# Tuning a nanobody against a bacterial acetyltransferase

The target is a bacterial protein N-acetyltransferase of the RimJ/RimL family. Its binding site combines a loop (Pro140, Gly141, Asn142), a helical face (Ala143, Leu146, Ala147, Arg150) and strand residues (Arg156, Glu167, Leu169, Phe171).

Target sequence: MQVPVLTTERLELVSLSKDFLAASLAGERARAEQLGGFELPREWPGTHAPLLRMRLEDLEGDASLQPWLLRALVRPGAGRLMVGYVNFHGAPDERGAVELGYEVFPEHRRQGYAWETVRAVMAWAQREHGIRHFVASVSPGNAPSLAMVRKLGFTRTGSRWDEVDGEELVFEHVTG

Starting nanobody: EVQLVESGGGLVQAGGSLRLSCVASGIDSIPDLMAWYRQPPGNERDWVATIFTDSTVYADSVKGRFTVSRDNAKNTLYLQMNSLEPEDTATYYCWDYDNDIWGQGTLVTVSS

Here is the predicted structure of the unmutated complex.
Amino acid sequence: MQVPVLTTERLELVSLSKDFLAASLAGERARAEQLGGFELPREWPGTHAPLLRMRLEDLEGDASLQPWLLRALVRPGAGRLMVGYVNFHGAPDERGAVELGYEVFPEHRRQGYAWETVRAVMAWAQREHGIRHFVASVSPGNAPSLAMVRKLGFTRTGSRWDEVDGEELVFEHVTG
Amino acid sequence: EVQLVESGGGLVQAGGSLRLSCVASGIDSIPDLMAWYRQPPGNERDWVATIFTDSTVYADSVKGRFTVSRDNAKNTLYLQMNSLEPEDTATYYCWDYDNDIWGQGTLVTVSS
């Protein structure tokens, strides 16, 4: 099963396979780099191990989810270095909505990568799957992400409490 | 033009209190979603608290000591800081979500 790479002005968004996630969690760095075709950050998976486990479990349950799940942000002209990741939290829910999440690693921030990435995955979801309804949950302390969802046209629709993450602001965007 | 101006900073001894103000101008009412941040000397800007609709959320380091409030008649957001510690020394900024603007900051120095 092959999930096509998405491209932006400066990035390739490379889908992370079940084998890639397993190799990463097992500490098999060279194998993970071979499977992904890009260079991992020094601290991989590091603090992302819980996320990788969750996505691996999702794929073990349903391999068809892979297009919706994790993609590495890869800079092709810089030794193909992974600079972050993006994912939807799953396939569309009963409302036909998808919830997105992303991170640009600290040393690569403030270059517009998050903006390029989110626009690209939203365009992909609209083009390939007819998605019109997007959700983002953003920590109240994450001003850059709050500013970005505002610029993307998201509207604040509420908040929710999560025992792990605490209070998060919920934003939604419905395209025509 | 929407502008935010912070004030109320100064020198205070550890254990003391200060009340910061963030006055919004160029709008009829203070925005619904606003935040306080701080930048310790030589460090990056850290989140302090966010106020929105029905809730205020605080960073763990200030929870129980700092309180955010607003006065809509004065277009002002407040940060009440109690039980101040030297680690609270920073330039404090307010941020407006709707306009994506920052104030110029007000310096708080907590001496031991």

Numbering runs sequentially along each chain, without an antibody scheme, so every residue numbered above 112 is the target's. All structures and binding effects here are computed, not measured.

Initially, the nanobody's Tyr37, Trp47 and Thr50 hold the target loop, while Trp95, Tyr97 and Trp102 meet the helix. Leu33, Phe52 and Val57 lie against the strands, and Asp32 forms a salt bridge with Arg156. Each step mutates the best design so far, called the reference.

## The hydrophobic patch between helix and strands

Leucine 33 to phenylalanine in CDR1, with tyrosine 97 to tryptophan in CDR3, seems inconsequential for predicted binding. Phe33 extends its reach from Leu169 to Leu146 and Phe171. Trp97 keeps the tyrosine's packing on Leu146, Arg150 and Phe171 and adds hydrogen bonds involving backbone atoms. The patch accommodates larger rings, but the extra contacts bring no net gain, so the reference stays.

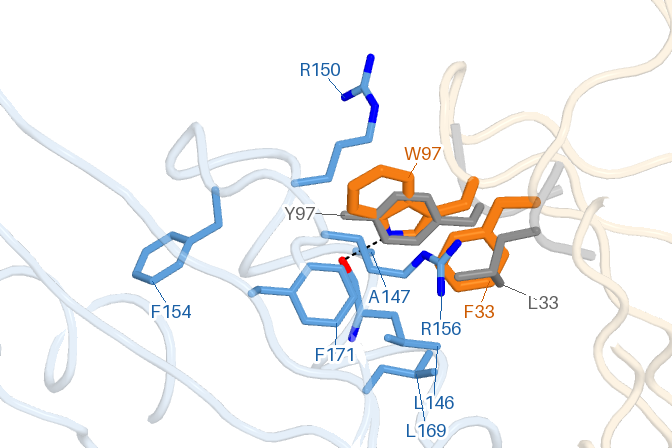
Leucine 33 to phenylalanine and tyrosine 97 to tryptophan near Leu146, Leu169 and Phe171, with old side chains gray, new ones orange and target residues blue. Each close-up shows one of several predicted models, with close polar atoms joined by dashes; the discussion ignores those that don't recur across predictions.

With valine 57 to tyrosine in CDR2 and tryptophan 95 to leucine in CDR3, the reference is predicted to remain the better binder. Tyr57 adds Leu169 to the valine's contacts with Pro140 and Glu167. Leu95, however, only grazes Ala143, where tryptophan covered both Ala143 and Leu146, and the nanobody shifts. Losing that broad ring may be the cost, though either mutation could be responsible.

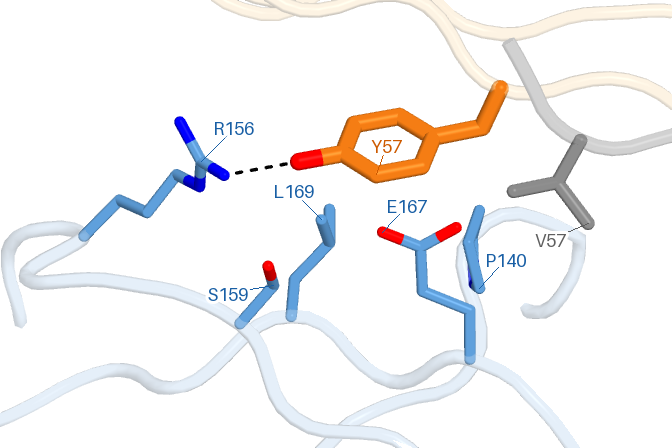
Valine 57 to tyrosine near the target's Pro140, Glu167 and Leu169.

For tyrosine 97 to methionine alone, the computed call is worse. Methionine keeps Leu146 but lets go of Arg150 and Phe171, while Trp95 picks up Ala147. In this setting, the flexible chain apparently covers less of the patch than the ring did.

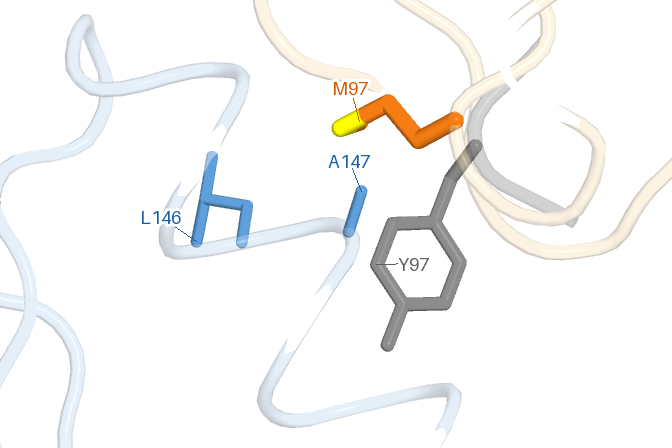
Tyrosine 97 to methionine near Leu146 and Ala147, with the old binder laid onto the new pose.

Engineer in leucine 33 to lysine, and the target is expected to find a far looser partner. Leucine packed against Leu169, whereas the lysine variant cannot be placed reliably. A positive charge probably suits neither that greasy neighbor nor nearby Arg156.

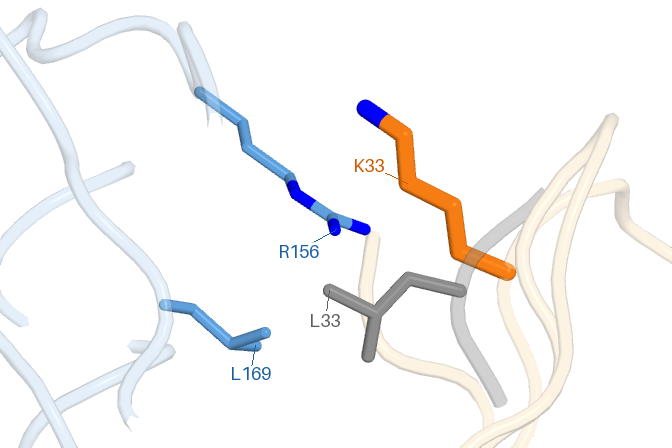
Leucine 33 to lysine beside the target's Arg156 and Leu169.

## CDR2 and the strands

Binding-wise, the serine 55 to isoleucine variant is modelled as impaired. Isoleucine packs against Glu167, which serine only brushed. Other contacts appear, including an Asp98 salt bridge to Arg156, but Trp95 loses Ala143. A greasy group beside a carboxylate may be a poor trade for that helix contact.

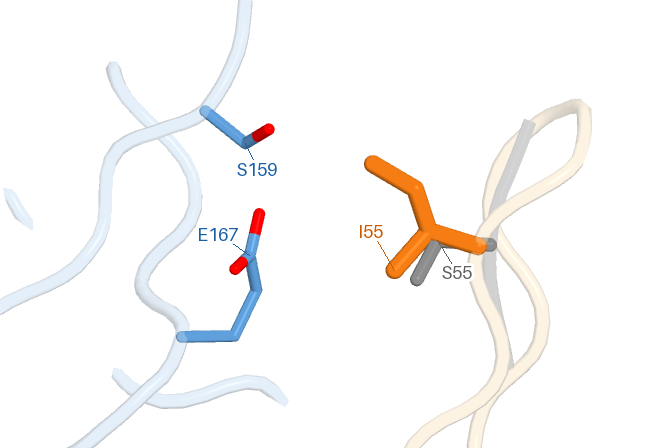
Serine 55 to isoleucine near the target's Ser159 and Glu167.

Phenylalanine 52 to tryptophan appears favorable to predicted binding. The larger ring retains Glu167 and Leu169 and also reaches Pro140 and Ser159, plausibly filling the space between loop and strands more completely. This variant becomes the reference.

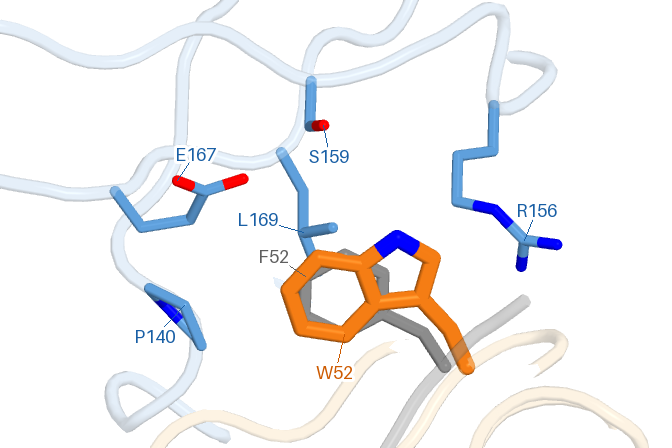
Phenylalanine 52 to tryptophan among Pro140, Ser159, Glu167 and Leu169.

## CDR3 and the helix

If tyrosine 97 to arginine and aspartate 98 to glutamate go ahead, the reference is predicted to be the better binder by far. Tyr97 lay on Leu146, Arg150 and Phe171, its backbone hydrogen-bonded to Arg150, which Asp98 touched lightly. The variant has no dependable binding arrangement. Arginine is the likelier culprit, since it would bring positive charge to a hydrophobic patch beside Arg150, but the pair is tested together.

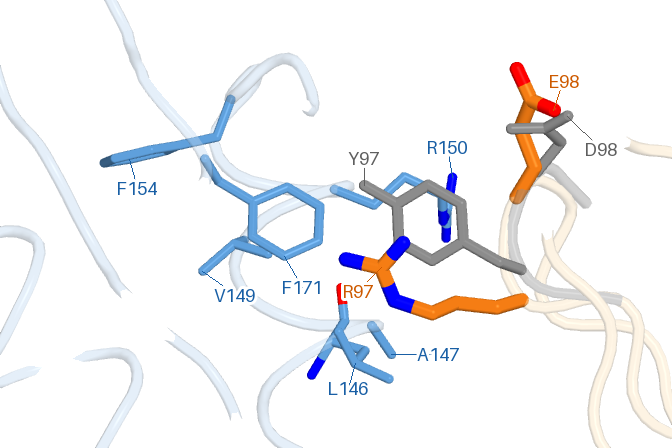
Tyrosine 97 to arginine and aspartate 98 to glutamate near Leu146, Arg150 and Phe171, with the variant laid onto the earlier pose.

Tyrosine 97 to methionine, now alongside Trp52, draws a computed call of far worse. No trustworthy pose emerges to replace the tyrosine's packing and backbone hydrogen bond. This version of the nanobody seems to depend heavily on that ring.

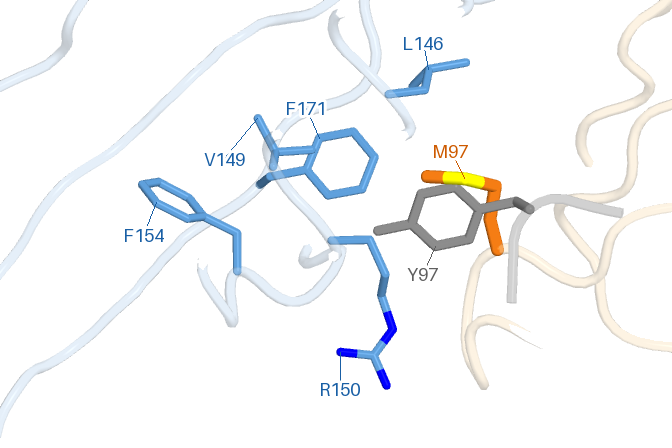
Tyrosine 97 to methionine near Leu146, Arg150 and Phe171.

## The target loop and the two arginines

With aspartate 32 to glutamate and threonine 50 to leucine, the target is expected to meet a looser partner. Glu32 loses the salt bridge to Arg156. Leu50 still packs on Pro140 but has no hydroxyl to bond with its backbone. The nanobody shifts, and Tyr37 trades its hydrogen bonds to the Gly141 and Ala143 backbone for one to Pro140. These polar anchors appear to need precise geometry, though the two mutations' effects cannot be separated.

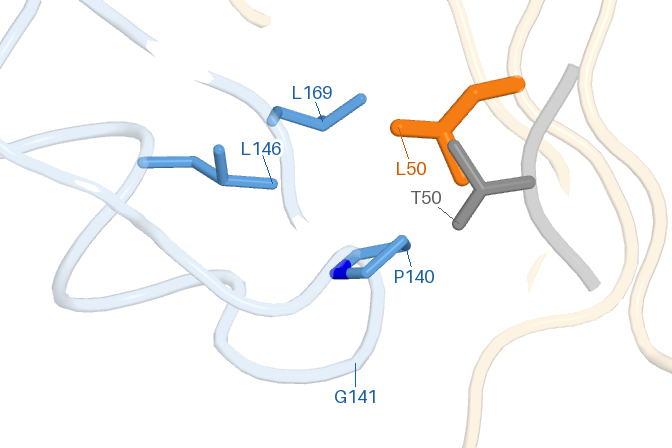
Threonine 50 to leucine near the target's Pro140 and Gly141.

The variant carrying aspartate 98 to glutamate and asparagine 99 to tyrosine is modelled as improved in binding. Where Asp98 only skimmed Arg150, the longer Glu98 forms a salt bridge with it, plus a hydrogen bond from its own backbone. Asp100 also settles against Ala147, while Val57 leaves Pro140. Position 99 makes no lasting target contact before or after, so the salt bridge is the natural explanation, but Tyr99 could help indirectly. Both mutations enter the reference.

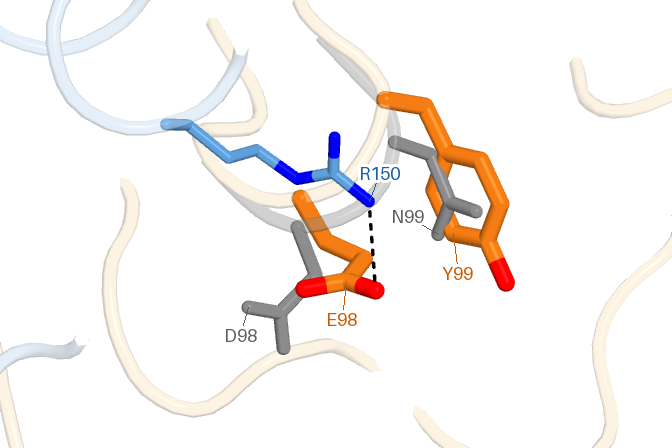
Aspartate 98 to glutamate and asparagine 99 to tyrosine beside the target's Arg150.

Glutamate 98 to aspartate with aspartate 100 to lysine looks strongly unfavorable to predicted binding. The reference's links to Arg150 and Ala147 give way to an uncertain pose. Earlier designs tolerate Asp98, which casts suspicion on placing lysine near the target's Arg150 and Lys151.

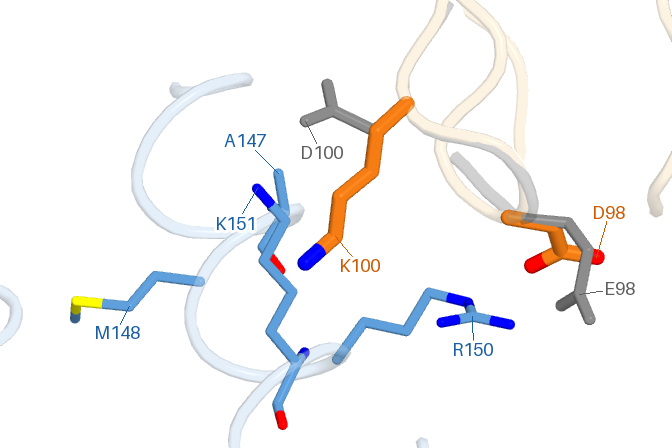
Glutamate 98 to aspartate and aspartate 100 to lysine near Ala147, Arg150 and Lys151, with the variant laid onto the earlier pose.

## Both flanks of the interface

Given valine 57 to serine and tyrosine 97 to alanine, the reference is predicted to keep its lead. Ser57 replaces packing on Glu167 with a hydrogen bond and touches Pro140. Ala97 gives up Leu146 and Phe171, making only glancing contact with Ala147 and Arg150. The nanobody's Leu33 moves from Leu169 to Leu146, and Asp32 switches from Arg156 to Arg150. Alanine may simply be too small for the patch, although the serine could contribute.

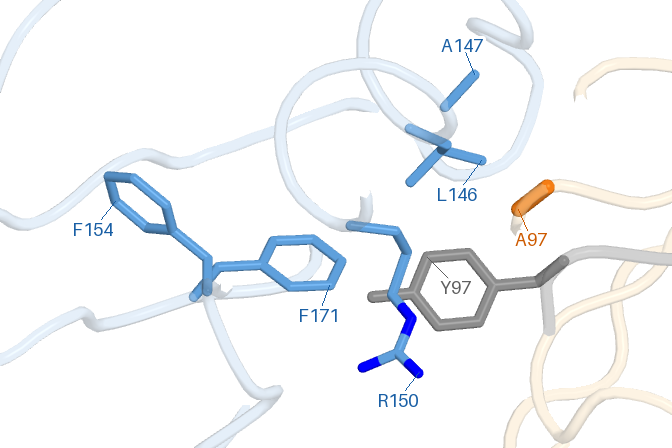
Tyrosine 97 to alanine near Leu146, Arg150 and Phe171.

For aspartate 32 to proline with glutamate 98 to lysine, the computed call is far worse. These acids paired with Arg156 and Arg150 respectively, and the variant finds no convincing placement. Neither replacement can form such a bridge, and lysine would be expected to repel Arg150.

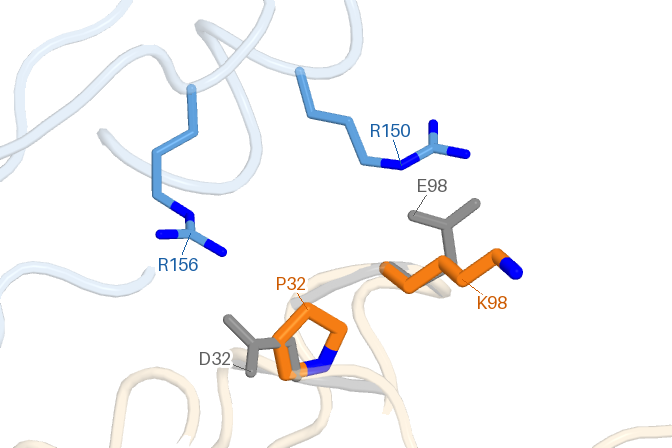
Aspartate 32 to proline and glutamate 98 to lysine near Arg150 and Arg156, with the variant laid onto the earlier pose.

Introduce tyrosine 97 to methionine alongside Trp52, Glu98 and Tyr99, and the target is expected to find a tighter partner. Methionine keeps both Leu146 and Phe171 while releasing Arg150. Glu98 loses its backbone hydrogen bond but retains the salt bridge, and the nanobody's Thr53 gains a hydrogen bond to Arg156. The variant becomes the reference.

Only positions 98 and 99 distinguish this from the previous methionine attempt. Perhaps, once Glu98 holds Arg150, position 97 need only cover the hydrophobic residues. A mutation's value can depend on its neighbors.

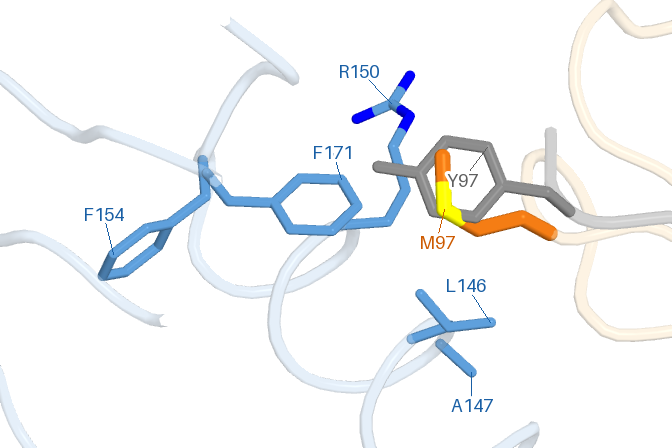
Tyrosine 97 to methionine among Leu146, Ala147, Arg150 and Phe171.

Binding-wise, the serine 55 to glycine variant is modelled as essentially unchanged. Neither residue stays in touch with the target. Arg156 exchanges its hydrogen bond with the nanobody's Thr53 for a salt bridge with Asp54, apparently an even trade, and the reference keeps its serine.

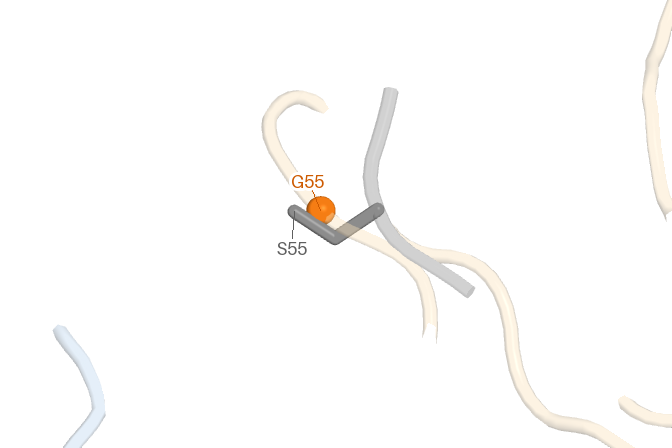
Serine 55 to glycine, with no target residue close enough to be drawn.

## What this target wants

The best design carries phenylalanine 52 to tryptophan, tyrosine 97 to methionine, aspartate 98 to glutamate and asparagine 99 to tyrosine. It is predicted to bind far better than the starting nanobody, with a confidently modelled interface.

Final sequence: EVQLVESGGGLVQAGGSLRLSCVASGIDSIPDLMAWYRQPPGNERDWVATIWTDSTVYADSVKGRFTVSRDNAKNTLYLQMNSLEPEDTATYYCWDMEYDIWGQGTLVTVSS

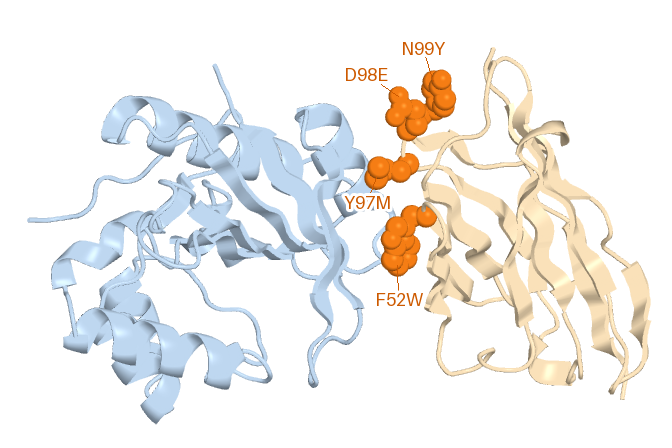
The final complex, with the target pale blue, the binder pale orange and side chains that differ from the start as orange spheres.

The predictions favor a hydrophobic center flanked by acids. On the nanobody, that means Trp52 over the strands, Trp95 and Trp102 on the helix, and a substantial hydrophobic residue at 97 against Leu146 and Phe171. Methionine wins there only with Glu98 and Tyr99 present, and tyrosine is the safer choice otherwise. Asp32 and Glu98 pair with the target's Arg156 and Arg150, while Tyr37 and Thr50 bond to backbone in and beside the loop that Trp47 covers.

The predictions disfavor lysine at 33, isoleucine at 55, and combinations that shrink position 95, put alanine at 97 or disturb Asp32 and Thr50. Above all, they argue against positive charge near the target's arginines: every variant that adds a lysine or arginine fares far worse.